The surface covered by this antibody Fv ran across helices and neighbouring loops of a DUF4242 domain-containing protein from Thermomonosporaceae, mixing nonpolar side chains with exposed charges. All structures and effects described here were computed, with each design judged at its predicted interface, and none was measured.

Target, possibly one domain of the protein: MLPPTTVYLAICLPPGTMPGGLAEIQLAIADAARKVTEAGHPVRYLNGMYMPAQTRLLCVFAAESEEAAHATVDLVRLPYVQMRAITDQWDQGPAPAD

Starting design: VH: EVQLVESGGGLVQPGGSLRLSCAASGFTIVLYEIHWVRQAPGKGLEWIGEIDPLLDSINVHEKFKDRFTISVDKAKNSAYLQMNSLRAEDTAVYYCTRMDFHLTPFGVLSVWGQGTLVTVSS VL: DIQLTQSPSSLSASVGDRVTITCRASESLSDDGENSLQWYQQKPGKAPKLLIYAADNLQSGVPSRFSGSGSGTDFTLTISSLQPEDFATYYCQQNLRGATFGQGTKLEIK

Predicted structure:
């Protein structure tokens, strides 16, 4: 049984105008992850959330390393204020009896 | 930590060739855009070209395009500048530098090597 | 190619002086409210060191006496109180289209 892959959150600064909108940038990030993986550094784009009031795009990756996640956002030319490891898996046992 | 080290400079005769190496440590070179810049003695900085291995993209300035080529070697974690048909005006210190996009979407040349001197003696 | 012209080409100043160096681009470096203009410091025998990126952002570890301003085609590097270690050559650099450097400004301490 292998442990879960490390999950990274990038807090990105998307362009002020988003040509093609959120869907286009999401597809570009997924394509960049594929290219980094093909270069020998496994990374998958799991999800993105846009926060319009803060003008932030939250990008979540499962990756072999922070460098693989970094290279993915770099390839789409997407600056970020923070990149950090997080976990999105929880091991839950049965609820204790009262 | 993150470091670039140029090597392969030296004395060469006009018309000769030289291959410069740019060894990366602390990061994986094929994941980044690598640029070459030179500086003739007492002169300013001059951009030569770039390679982006993830995009399979190489751009060399028109001034050098017929004489200089840029490549990478993943196994050696290194980039190369092949210089042919060298002339006296190619005498310069040659730098490699890494572009980073996390600060701006246009990129910033943020990591520089120490440079390697090429002297073309006529 | 985008041409960058710096002024002056050289200057002499005393410790404590306020120094300004200008960079003019042959076309606008602004795209979507961002300016693709960097400032570098280079001391003899050393590689260039990044001071300012995107016109007015101070790079980490650079003293606060350095600042950048400007937009479009006209940019300025300011050293608010010149120190002896600021003796160097300064370059502006753009990478909106390709990459180009200004011709440099040599700063000498009187």

H: and L: mark the antibody's heavy and light chains, each numbered sequentially, and residues without a prefix belong to the target. At the start, CDR-H1 lay against His41 and Glu67, CDR-H2 against Val36, Leu75 and Arg77, and CDR-H3 along the stretch from His70 to Tyr80.

The first round tried H:Leu31→Thr in CDR-H1, where the leucine packed against His41, Glu67 and Ala71. Predicted binding weakened greatly relative to the starting design. The variant could not be placed on the target with confidence. Threonine is shorter and more polar, so it may have left this patch poorly covered.

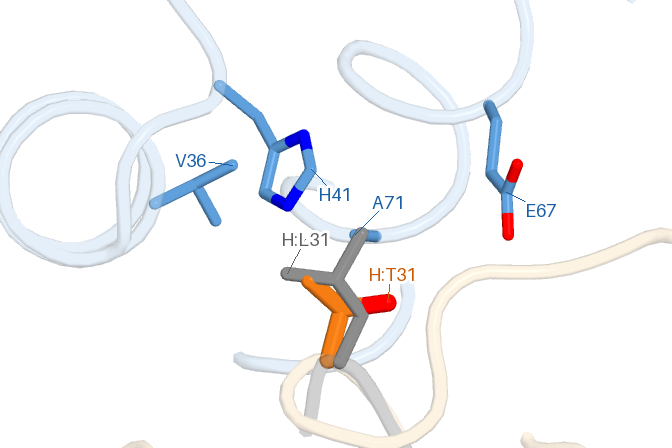
H:Leu31→Thr near Val36, His41, Glu67 and Ala71, with the old side chain gray, the new one orange and target residues blue. The close-ups each come from a single predicted structure, whose polar contacts are dashed; the description keeps to bonds found in a majority of the models.

Round two made H:Phe101→Gln in CDR-H3, replacing a ring that rested on Asp74 and Arg77. With this mutation, the modelled complex became much weaker. No reliable binding arrangement emerged, suggesting that a flexible amide could not stand in for the broad aromatic face.

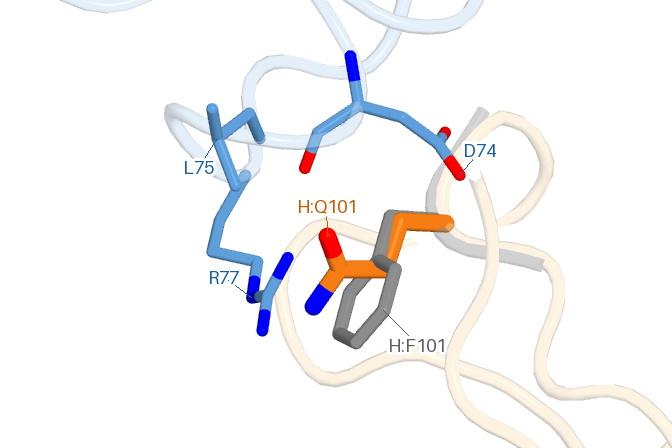
H:Phe101→Gln, laid onto the earlier design's pose, beside Asp74, Leu75 and Arg77.

Next came H:Tyr32→Phe. This CDR-H1 tyrosine hydrogen-bonded to Glu67 and packed against Glu67 and His70. Versus the best design so far, the variant was predicted to bind about equally well. The packing survived without the hydrogen bond, so the hydroxyl probably added little. The tyrosine stayed.

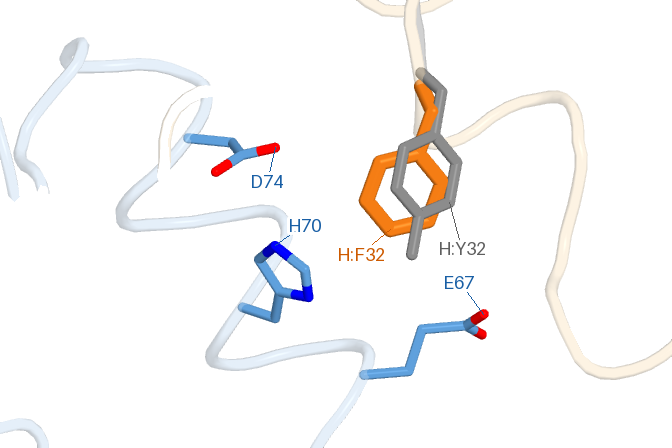
H:Tyr32→Phe with Glu67, His70 and Asp74.

In round four, H:Leu31→His put a ring where leucine met His41, Glu67 and Ala71. The mutation appeared highly detrimental to predicted binding. The variant's position on the target was uncertain, and a flat, polar imidazole may have fitted the space poorly.

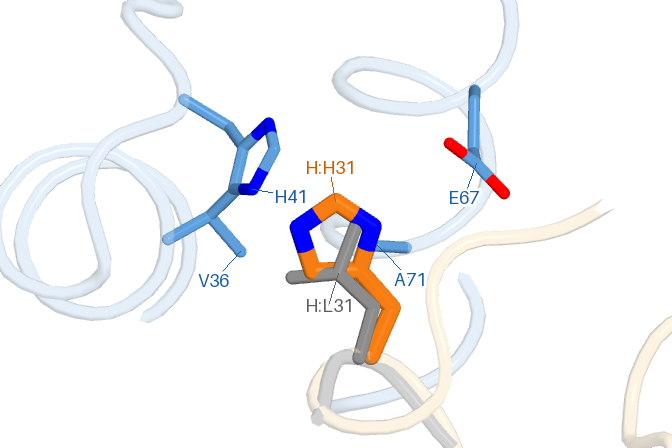
H:Leu31→His, superimposed on the earlier design's pose, among Val36, His41, Glu67 and Ala71.

Round five tested H:Pro105→Met, at a CDR-H3 proline that lay against Pro79. Computed binding weakened relative to the best design so far. Methionine still touched Pro79, so the contacts did not explain the decline, though losing proline's rigidity may have loosened the loop.

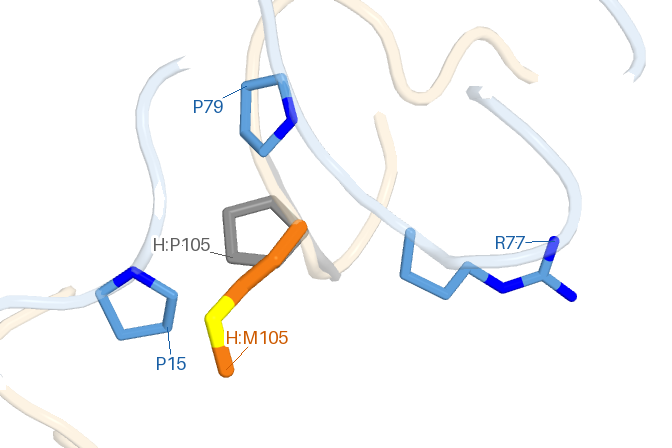
H:Pro105→Met near Pro15, Arg77 and Pro79.

H:His102→Arg followed in CDR-H3. The histidine packed on His70 and Tyr80, while its backbone hydrogen-bonded to Asp74 and to the backbone of Tyr80. After the mutation, the modelled complex held about as well as before. Arginine kept the Tyr80 interactions and traded the others for a hydrogen bond to the Val81 backbone, apparently an even exchange. It was not carried forward.

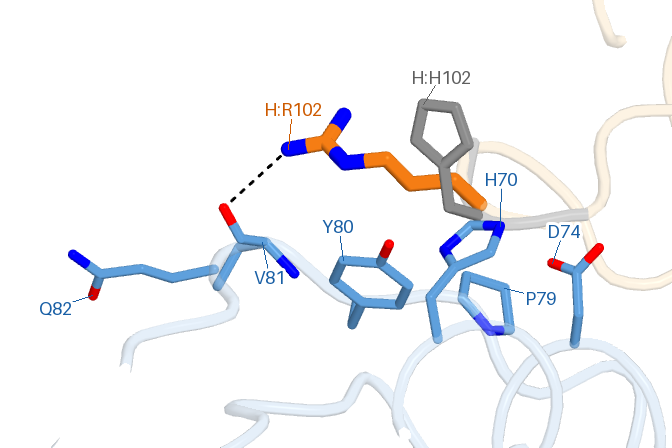
H:His102→Arg with His70, Asp74, Tyr80 and Val81.

Round seven introduced H:Glu33→Ser, at a CDR-H1 glutamate that formed a salt bridge with Arg77. Against the best design so far, the variant was expected to be a comparable binder. Serine made no lasting contact with the target, so the bridge seemed dispensable, perhaps because H:Asp52 also paired with Arg77. The glutamate was retained.

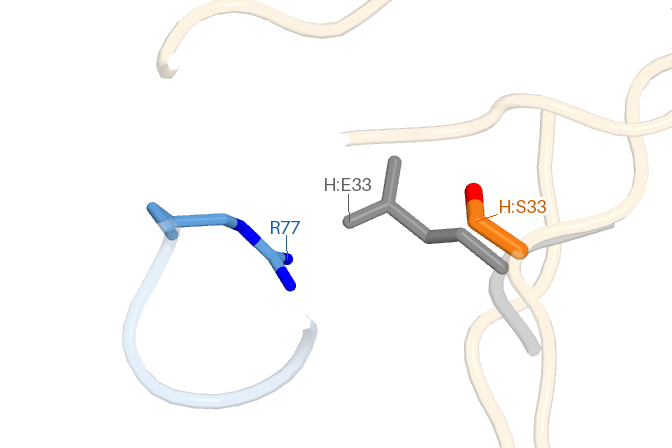
H:Glu33→Ser facing Arg77.

In round eight, H:Leu55→Glu changed a CDR-H2 leucine that leaned on Leu75. The mutation appeared beneficial to predicted binding. Glutamate still packed on Leu75 and added a salt bridge with Lys35. Its carbon stem probably preserved the nonpolar contact while its tip reached a complementary charge. This variant became the best design so far.

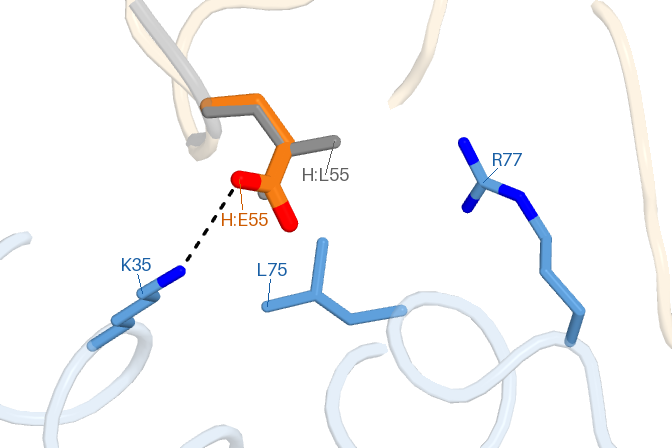
H:Leu55→Glu among Lys35, Leu75 and Arg77.

On that background, round nine tried H:Thr104→Ile, where the CDR-H3 threonine only grazed Pro79. Predicted binding fell sharply relative to the best design so far. Isoleucine made no closer contact, and the backbones of H:Phe101 and H:His102 lost their hydrogen bonds to Asp74. The threonine may therefore have helped shape the loop for its neighbours.

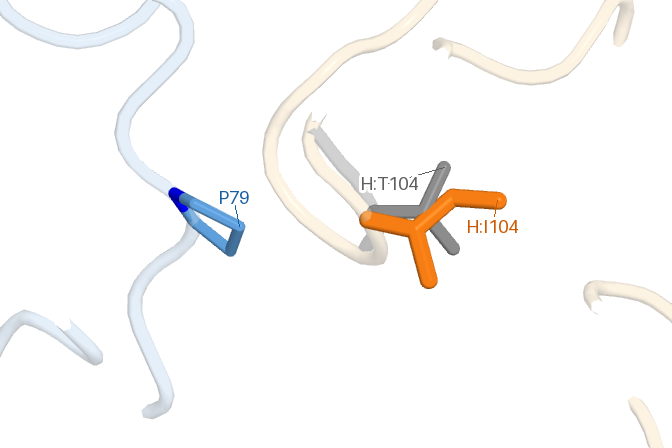
H:Thr104→Ile beside Pro79.

Round ten made H:Thr28→Ala in CDR-H1. The threonine packed on His41 and hydrogen-bonded to Glu67 through both side chain and backbone. With alanine there, the computed complex remained about as strong. Only the backbone bond persisted, implying that the side chain contributed little. The mutation was set aside.

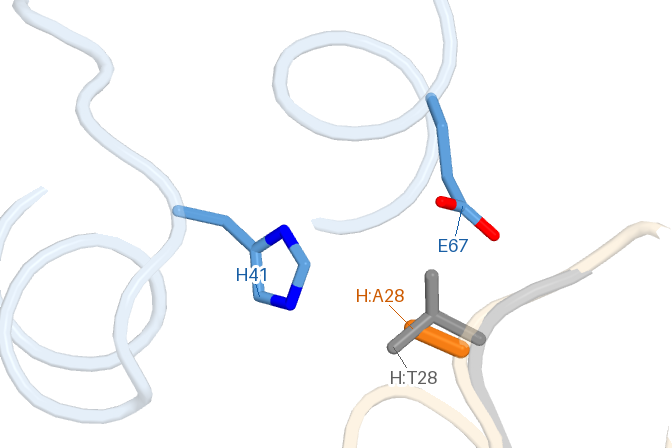
H:Thr28→Ala with His41 and Glu67.

Then came H:Asp100→Thr, at a CDR-H3 aspartate that sat close to the likewise negative Asp74. Versus the best design so far, the variant was predicted to be the weaker binder. Threonine removed the like-charge pairing and only brushed Asp74. The contacts offered no explanation for the loss, although the aspartate might have supported the loop's conformation.

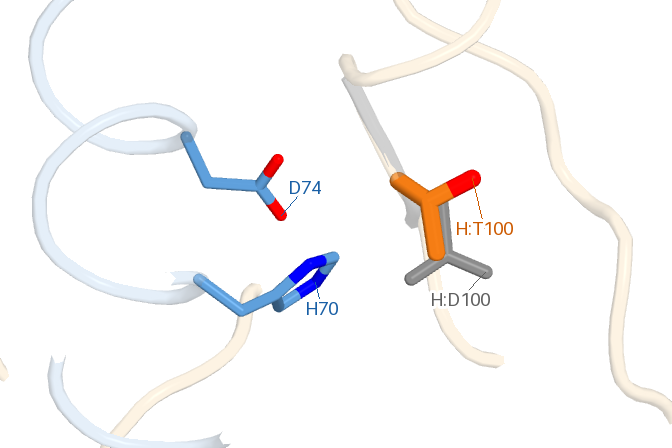
H:Asp100→Thr near His70 and Asp74.

Round twelve returned to the leucine lying against His41, Glu67 and Ala71, with H:Leu31→Tyr. This appeared severely detrimental to modelled binding. No trustworthy placement was found, possibly because the large ring could not be accommodated.

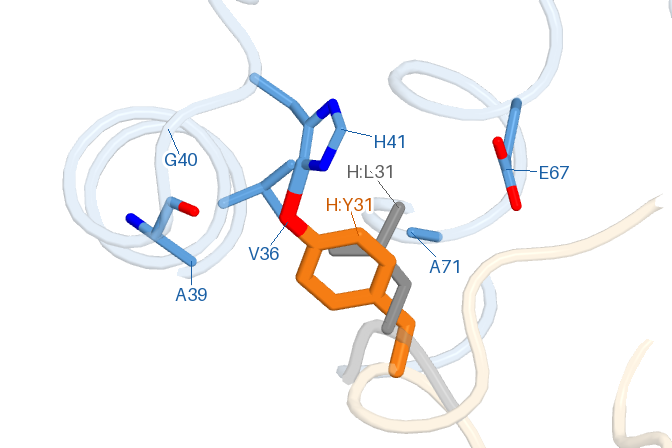
H:Leu31→Tyr among Val36, Ala39, Gly40, His41, Glu67 and Ala71.

In round thirteen, H:Leu31→Val offered the same patch a smaller nonpolar side chain. Predicted binding was far weaker than for the best design so far, and again the complex could not be modelled confidently. Taken with threonine, histidine and tyrosine, valine suggested that nonpolar character alone was insufficient and that leucine's length and branching mattered.

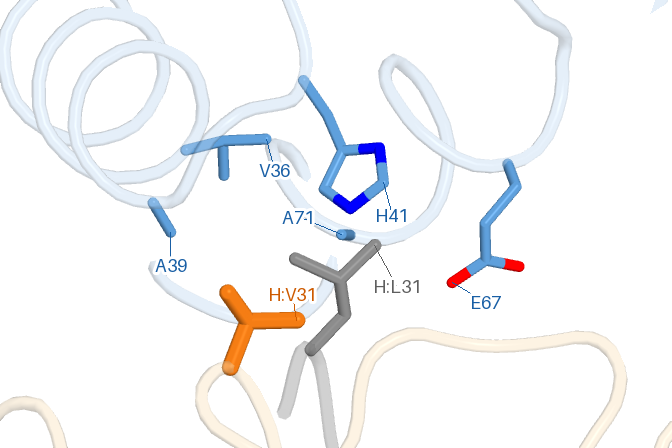
H:Leu31→Val among Val36, Ala39, His41, Glu67 and Ala71.

Round fourteen tested H:Leu109→Phe, at a CDR-H3 position with no consistent target contact. Owing to this mutation, the modelled complex strengthened. Phenylalanine did not engage the target either, but H:Pro105 now packed on Arg77. The effect was presumably indirect, with the larger side chain adjusting how the loop sat. It joined H:Glu55 in the best design so far.

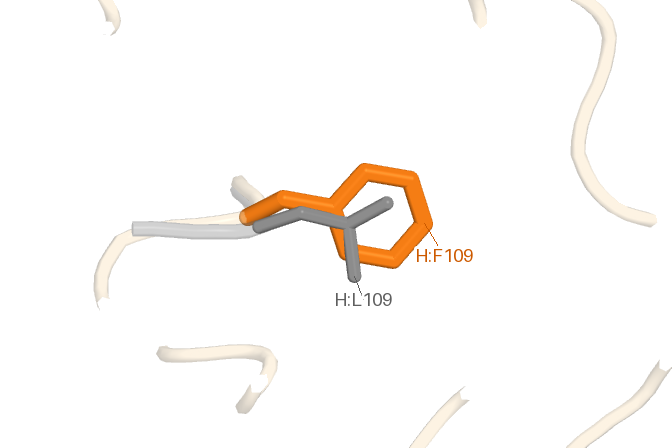
H:Leu109→Phe, with no target residue near enough to be drawn.

Round fifteen made H:Phe101→Lys. The phenylalanine packed on Asp74 and Arg77, with its backbone hydrogen-bonded to Asp74. Compared with the best design so far, the variant was expected to be a much weaker binder. Lysine kept those contacts but brought a positive charge close to Arg77. The backbones of H:Pro105 and H:Phe106 gained hydrogen bonds to Arg77, and H:Asp100 no longer crowded Asp74, but H:Asp52 lost its salt bridge. Since neutral glutamine had also fared badly, losing the ring was the likely common cause, perhaps compounded here by repulsion.

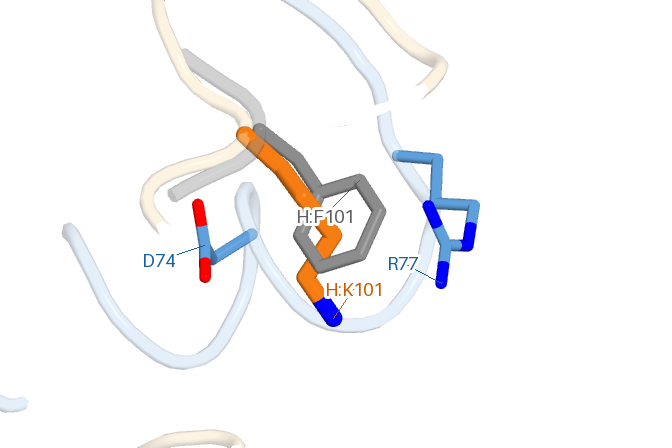
H:Phe101→Lys beside Asp74 and Arg77.

In round sixteen, H:Asp52→Tyr replaced the CDR-H2 aspartate that formed a salt bridge with Arg77. The mutation appeared beneficial to predicted binding. Tyrosine packed on Leu75 and Arg77, while H:Glu55 switched its salt bridge from Lys35 to Arg77. The design probably profited from adding aromatic packing while a neighbour took over the charge pairing, and the tyrosine was kept.

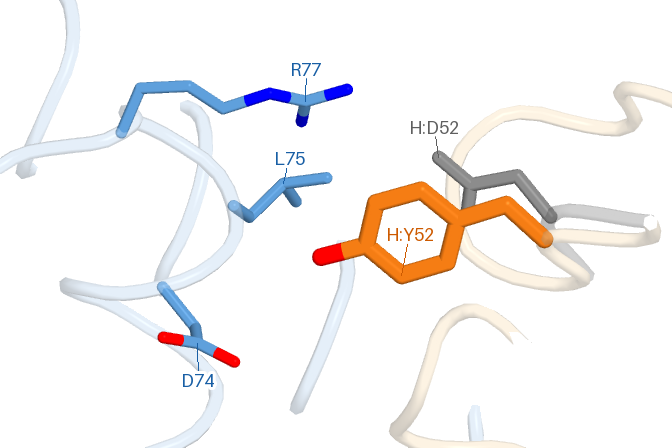
H:Asp52→Tyr with Asp74, Leu75 and Arg77.

The best design overall therefore carried H:Asp52→Tyr + H:Leu55→Glu + H:Leu109→Phe, with the light chain unchanged. Its interface was modelled with confidence, and it was predicted to bind far better than the starting design.

Final design: VH: EVQLVESGGGLVQPGGSLRLSCAASGFTIVLYEIHWVRQAPGKGLEWIGEIYPLEDSINVHEKFKDRFTISVDKAKNSAYLQMNSLRAEDTAVYYCTRMDFHLTPFGVFSVWGQGTLVTVSS VL: DIQLTQSPSSLSASVGDRVTITCRASESLSDDGENSLQWYQQKPGKAPKLLIYAADNLQSGVPSRFSGSGSGTDFTLTISSLQPEDFATYYCQQNLRGATFGQGTKLEIK

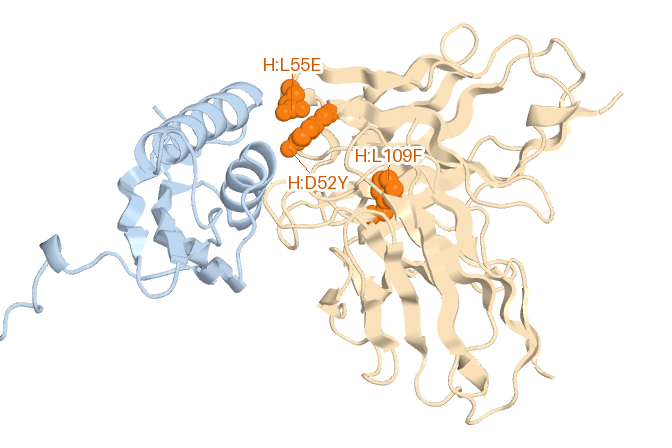
The whole final complex, with the target pale blue, the binder pale orange and the side chains that differ from the start as orange spheres.

For this target, the predictions favored a heavy-chain interface built on close packing. The patch at His41, Glu67 and Ala71 preferred leucine at H:31 to every smaller or ring-bearing replacement tried. Arg77 was best served by aromatic side chains at H:52 and H:101 together with an acidic partner, and glutamate at H:55 supplied that charge while still covering Leu75. H:Leu54 also packed on Val36 and Leu75, but was never varied.

In CDR-H3, the predictions favored keeping H:Asp100, H:Thr104 and H:Pro105 and placing phenylalanine at H:109, probably for the shape they gave the loop. The hydroxyls of H:Thr28 and H:Tyr32 and the charge of H:Glu33 were individually dispensable, and H:102 accepted histidine or arginine against Tyr80. The changes to avoid were replacing H:Leu31, exchanging the H:Phe101 ring for a polar or positive side chain, and disturbing the CDR-H3 backbone where it met Asp74.